# A minibinder against an SsgA family regulator

A cysteine in a loop of the target sits in the middle of this binding site, with a hydrophobic patch to one side and a helix bearing phenylalanines to the other. The target is an SsgA family sporulation and cell division regulator from Actinomycetes, and the binder is a helical minibinder of 93 residues.

Target sequence: MSWDVLLLRLPDDITSVQEIPADHAPAPLGPRHDVLAAVARAVPGADLSDPGWGTLSGPTWSIELNIGSKDPVDSIMLHIRGSGDDVLTPVFRLAGSLRCGALDCTDGELLAPGRPSGWHAFQQFRDQVVGPSR

Starting binder sequence: GPKRGYSPEEERLFRRAKKLAKKLARKYQGIELSEEEAEEIADELVDIFEEGGAEGLKEALLRPFEDMSPIPYVRVDAAASAFVKEVVRERRQ

This is the structural model for those sequences.
Amino acid sequence: MSWDVLLLRLPDDITSVQEIPADHAPAPLGPRHDVLAAVARAVPGADLSDPGWGTLSGPTWSIELNIGSKDPVDSIMLHIRGSGDDVLTPVFRLAGSLRCGALDCTDGELLAPGRPSGWHAFQQFRDQVVGPSR
Amino acid sequence: GPKRGYSPEEERLFRRAKKLAKKLARKYQGIELSEEEAEEIADELVDIFEEGGAEGLKEALLRPFEDMSPIPYVRVDAAASAFVKEVVRERRQ
Repeated sequence: MSWDVLLLRLPDDITSVQEIPADHAPAPLGPRHDVLAAVARAVPGADLSDPGWGTLSGPTWSIELNIGSKDPVDSIMLHIRGSGDDVLTPVFRLAGSLRCGALDCTDGELLAPGRPSGWHAFQQFRDQVVGPSR
Repeated sequence: GPKRGYSPEEERLFRRAKKLAKKLARKYQGIELSEEEAEEIADELVDIFEEGGAEGLKEALLRPFEDMSPIPYVRVDAAASAFVKEVVRERRQ
């Protein structure tokens, strides 16, 4: 079970998805070439040999990057597995490089540096439903 | 109704899954599911939970919405997560 984080362009001063109209169409992240270059700069260890579906591995975690095939790229879904807060570093590097928000799909809250995230609560929930070694 | 004899836990999951399927279809797809359609979806979700647990259930709940616009999708994902959390919490009691 992955922790899903959506990278998308959001208006300034938004802190949760409830503040956004359901029919809001965010501006795209940018032209596909520019998005792929920004991802590669933010996370140079990522495997982008399939540019629509990147992978990044850390010591205790992994990230799959669903960039897709659209041009321009509207958003990127991150599928995060494993454990440890180290994974938040590449998440924030990606959001910074793409000049976008990082939205926790589990609780609808925006991630921000220095603010508690839902990642720890998600790990506890996942471990309860699939067991600690999974 | 259920396509096989359900345990009490399976019956509760069936009823809650049917209610959630109707709600999500109406709110995010503009579709009023018939009773038969909602029961077929709920039966499938019970089978998926018994075979694949919480992870399988959440994936199945999200599959009809995978091509949605990003903001509505986040709301469906949050609703699915809340539902799965409640199902698992109830099974542990």

All structures and outcomes here are computational predictions, not measurements, so the predicted effects on binding may be mistaken.

The binder lays its fourth helix across the site, from the patch around target Val17 and Ile20, past Cys105, to Phe125 and Val129. Its third helix reaches the target's N-terminus. Each design is compared with its parent, the best design up to that point, and every change is to a binder residue.

## Beside the target's phenylalanine helix

The first design makes the change Lys85Tyr. In the parent, this lysine of the fourth helix lies against target Phe125. The calculation disfavors the tyrosine. It still touches Phe125, and binder Arg75 and Ala78 pick up target Gln18 and Asp107, but binder Ile71, Tyr73 and Val74 lose target Leu8, Met77 and Leu6, respectively. The helix may settle a little differently, although the contacts give no clear cause for the result.

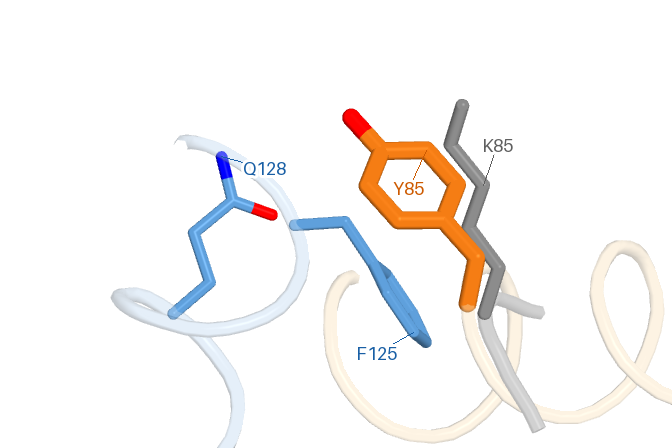
Lys85Tyr beside target Phe125 and Gln128, with the old side chain in gray, the new one in orange and the target's residues in blue. The close-ups each come from a single predicted structure, whose polar contacts are dashed; some don't hold up in repeat predictions, and the text doesn't count them.

One helical turn earlier, Ser81Gln lengthens a side chain that only grazes target Thr106. This design is disfavored. The complex cannot be modelled with confidence, so the glutamine's contacts are unknown. Possibly a flexible, polar amide is a poor match for a space near the target's aromatic rings.

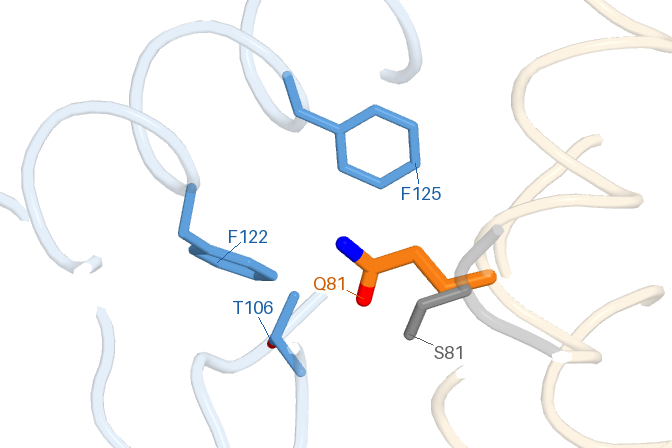
Ser81Gln, shown with target Thr106, Phe122 and Phe125.

## Around the hydrophobic patch

At the start of the fourth helix, Ile71Thr replaces a side chain that nestles among target Leu8, Val17 and Ile20. The calculation strongly disfavors it and gives no reliable placement for the binder. Threonine keeps the branching of isoleucine but is shorter and carries a hydroxyl, so it probably covers these nonpolar neighbors poorly.

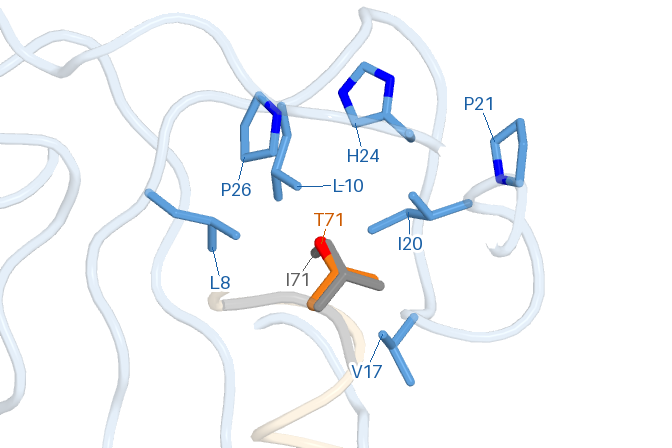
Ile71Thr among target Leu8, Leu10, Val17, Ile20, Pro21, His24 and Pro26.

Val74Trp puts the largest side chain where a valine meets target Leu6, Val17, Leu103 and Cys105. The result is disfavored, and the position of the binder becomes uncertain. Valine is already closely surrounded here, which suggests that there is too little room for an indole ring.

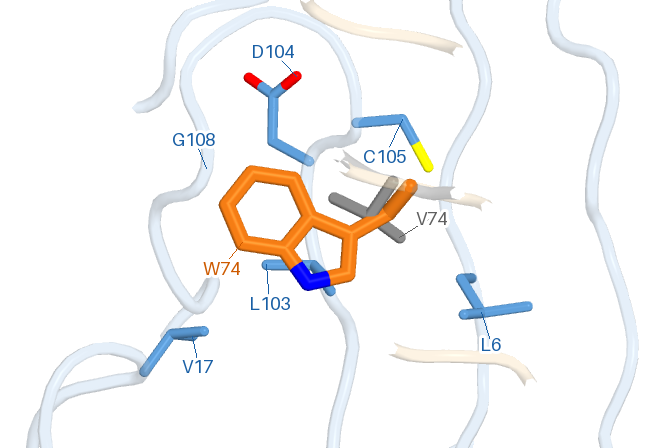
Val74Trp with target Leu6, Val17, Leu103, Asp104, Cys105 and Gly108.

Next comes Arg75Phe. The parent's arginine hydrogen-bonds to the backbone of target Val17 and Ile20 and rests against Val17 and Ala22. Phenylalanine is heavily disfavored by the calculation. No dependable model of the complex emerges, but the chemistry offers a likely reason: arginine can donate hydrogen bonds to exposed backbone carbonyls, and a phenyl ring cannot.

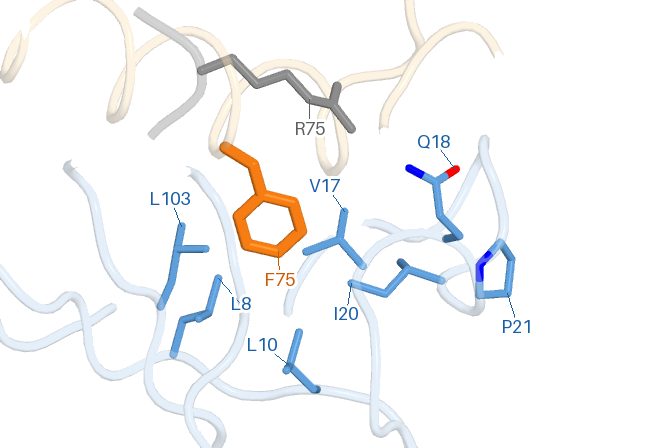
Arg75Phe near target Leu8, Leu10, Val17, Gln18, Ile20, Pro21 and Leu103.

## Along the fourth helix

Lys85Ser shortens the binder side chain that leans on target Phe125. The calculation disfavors this design. Serine still reaches Phe125, and no other contact is gained or lost, so the contacts do not explain the outcome. Since both a ring and a small polar group fall behind lysine, its flexible chain or its positive charge may matter.

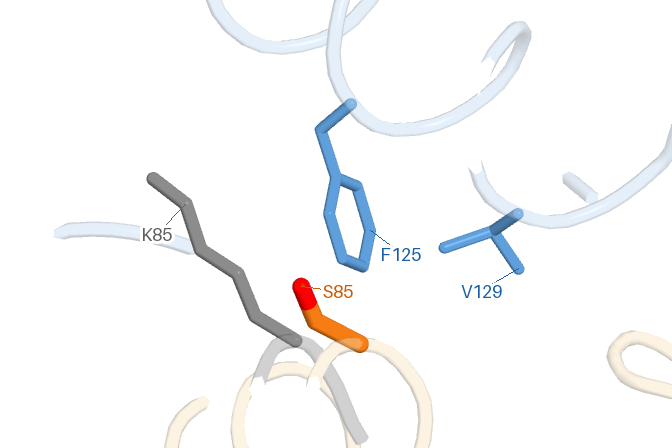
Lys85Ser next to target Phe125 and Val129.

Ile71Phe keeps a hydrophobic residue where the parent meets target Leu8, Val17 and Ile20 but makes it larger and flat. It is disfavored by a wide margin, and the modelled arrangement is too uncertain to interpret. Taken with the threonine result, this suggests that the patch selects for shape as well as for nonpolar character.

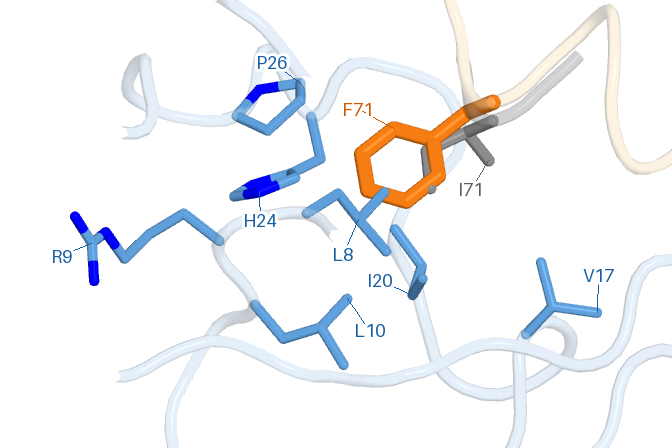
Ile71Phe with target Leu8, Arg9, Leu10, Val17, Ile20, His24 and Pro26.

## The target's N-terminus and the helix edge

On the binder's third helix, Glu55Leu removes a carboxylate that hydrogen-bonds to the backbone of target Met1, from a side chain that also lies against that residue. Leucine is disfavored in the calculation, which cannot settle on a trustworthy complex. It could offer nonpolar contact to a methionine, but its side chain cannot form the hydrogen bond, and that loss is a plausible cause.

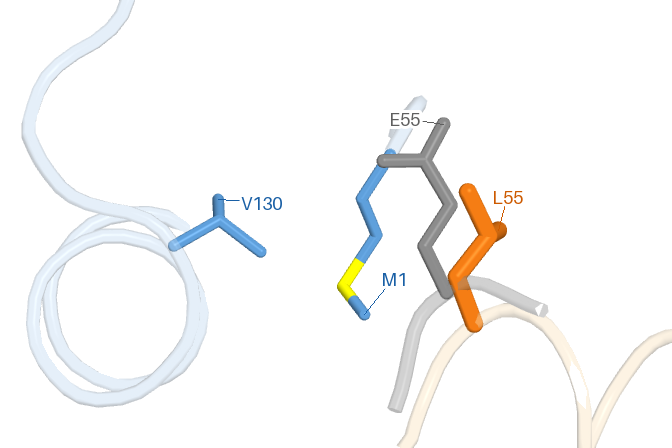
Glu55Leu beside target Met1 and Val130.

The next design combines Glu55Gln with Arg92Ile. Glu55 holds target Met1, while Arg92, at the end of the fourth helix, touches target Gln128 and hydrogen-bonds to its backbone. The pair is strongly disfavored, and the binder has no well-defined position. Glutamine drops the negative charge and isoleucine has no side-chain hydrogen-bond donor, so either or both could be responsible.

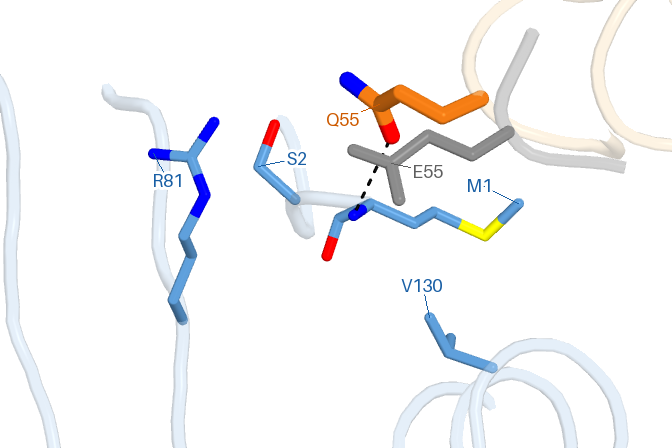
Glu55Gln with target Met1, Ser2, Arg81 and Val130.

Another pairing, Glu55Leu with Lys85Asp, alters the residues that meet target Met1 and Phe125. Here the calculation disfavors the design sharply and again leaves the complex unresolved. Because Glu55Leu alone costs less, the aspartate seems to add a penalty, at least in this combination. A short, negatively charged side chain would be an unlikely partner for the face of an aromatic ring.

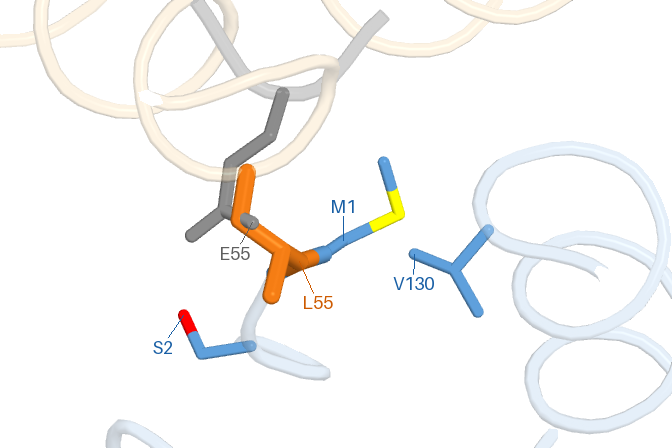
Glu55Leu shown with target Met1, Ser2 and Val130.

## The middle of the fourth helix

Arg75Glu reverses the charge of the residue that bonds to the backbone of target Val17 and Ile20. This change is strongly disfavored, with no credible model of the bound state. A carboxylate, like the phenyl ring tried earlier, cannot donate hydrogen bonds to carbonyl oxygens. Both results point toward a need for a long donor at this position.

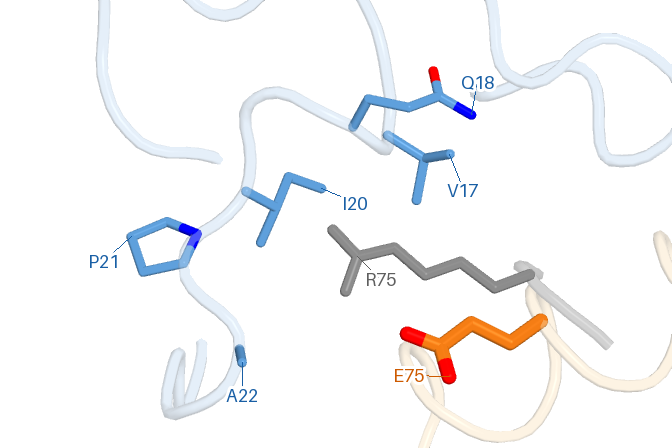
Arg75Glu near target Val17, Gln18, Ile20, Pro21 and Ala22.

Ser81His revisits the serine that just brushes target Thr106. The calculation favors it, and this design becomes the parent. The histidine fits against target Thr106, Phe122 and Phe125. Binder Ala78 also gains target Asp107 and binder Val88 gains Phe125, while binder Ile71 and Val74 let go of target Leu8 and Leu6. Since glutamine was disfavored here, added length alone is probably not enough, and the flat ring may be what suits the phenylalanines.

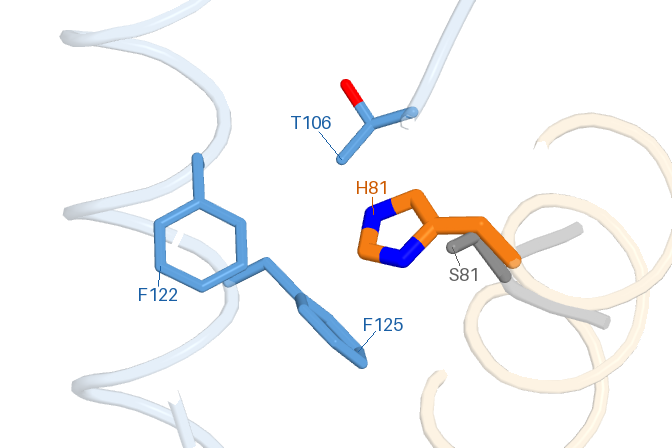
Ser81His with target Thr106, Phe122 and Phe125.

## Between the patch and the cysteine loop

With His81 in place, Ile71Phe is tried again. The isoleucine in this parent touches target Val17 and Ile20. The calculation comes out strongly against the change. This time the contacts can be read: the ring keeps Val17 and Ile20 and adds target Leu8 and His24, binder Pro70 reaches target Leu6, and binder Ala78 loses target Asp107. Touching more of the target need not improve a design. The ring may fit awkwardly, though the contacts alone do not account for so large a penalty.

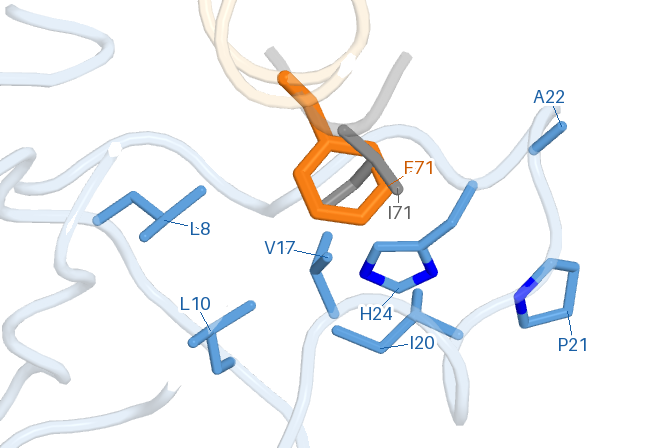
Ile71Phe with target Leu8, Leu10, Val17, Ile20, Pro21, Ala22 and His24.

Ile71Asp and His81Leu are then made together, replacing the isoleucine against target Val17 and Ile20 and the histidine against Thr106, Phe122 and Phe125. The combination is heavily disfavored, and its placement on the target is doubtful. Burying a carboxylate in a hydrophobic patch is usually costly, and leucine gives up the ring at position 81, but the two effects cannot be separated here.

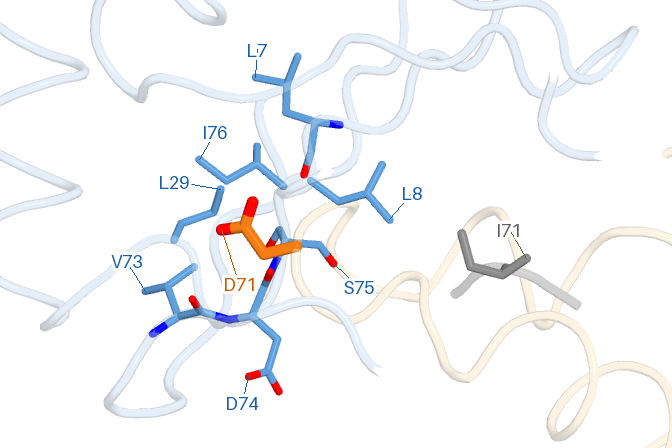
Ile71Asp, with the variant laid onto the earlier design's pose and target Leu7, Leu8, Leu29, Val73, Asp74, Ser75 and Ile76 drawn.

The following design pairs Pro72Arg with Ala78Met. The proline makes only glancing contact with target Ala22, while the alanine touches target Asp107 and forms a backbone-to-backbone hydrogen bond with Cys105. This pair is favored by the calculation, and both changes join His81 in the new parent. Arg72 lies against target Ala22, and Met78 spans target Val17, Asp107 and Gly108, although the backbone bond is no longer seen. Binder Ile71 also gains target Ala22 and His24. The longer side chains may fill space that was empty, but neither is tested alone, so the credit belongs to the pair.

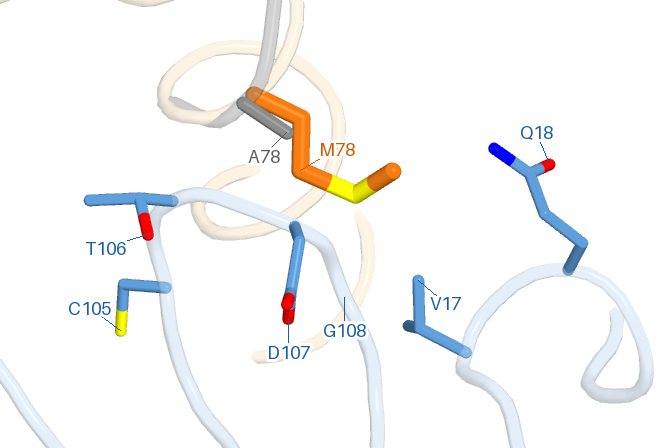
Ala78Met with target Val17, Gln18, Cys105, Thr106, Asp107 and Gly108.

Asp77Tyr changes a binder aspartate that touches target Cys105 and sits close to the like-charged target Asp4. The calculation favors this design strongly, and the change is kept. Tyrosine hydrogen-bonds to Asp4 and lies against Asp4, Cys105 and Thr106, while binder Pro70 gains target Pro26. The likely explanation is that a repulsion between carboxylates gives way to a hydrogen bond, with the ring also covering more of the loop.

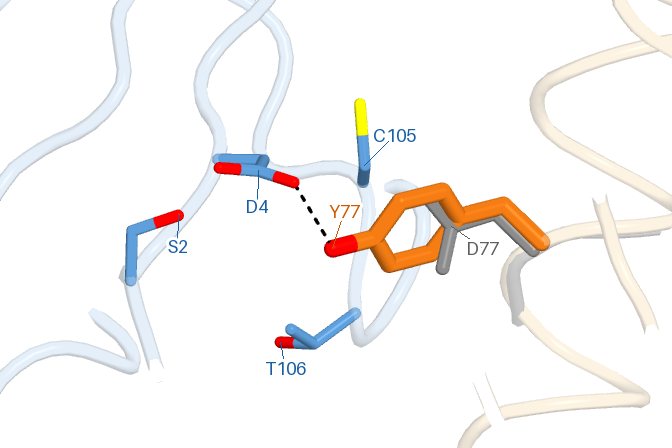
Asp77Tyr with target Ser2, Asp4, Cys105 and Thr106.

## The whole interface

The best design overall carries Pro72Arg, Asp77Tyr, Ala78Met and Ser81His. The calculation favors it far above the starting binder and models its interface with confidence.

Final binder sequence: GPKRGYSPEEERLFRRAKKLAKKLARKYQGIELSEEEAEEIADELVDIFEEGGAEGLKEALLRPFEDMSPIRYVRVYMAAHAFVKEVVRERRQ

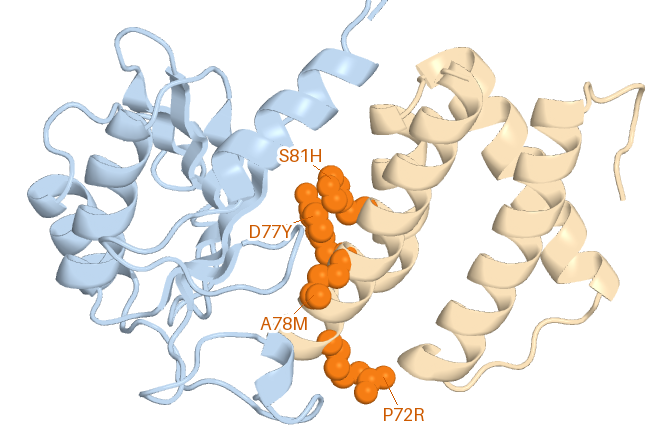
The final complex, with the target in pale blue, the binder in pale orange and the side chains that differ from the start as orange spheres.

The predictions favor a binder whose helix fits the hydrophobic patch closely. Binder Ile71 lies against target Val17 and Ile20, and compact Val74 meets Val17, Leu103 and Cys105. Beside them, position 75 appears to need a long hydrogen-bond donor: in the final model, Arg75 bonds to target Gln18 and the backbone of Ile20.

Around the cysteine loop, the predictions favor fuller side chains. These are a tyrosine at 77 that can bond to target Asp4, a histidine at 81 against Thr106, Phe122 and Phe125, and a methionine at 78 together with an arginine at 72. At the edges, they favor keeping Glu55 on target Met1 and Lys85 on Phe125. Binder Val88 and Arg92 stay against the target's helix, though neither is tested alone.

What the predictions advise against is a polar or bulky aromatic residue at 71, tryptophan at 74, loss of the donor at 75, glutamine at 81, and a negative charge facing target Asp4.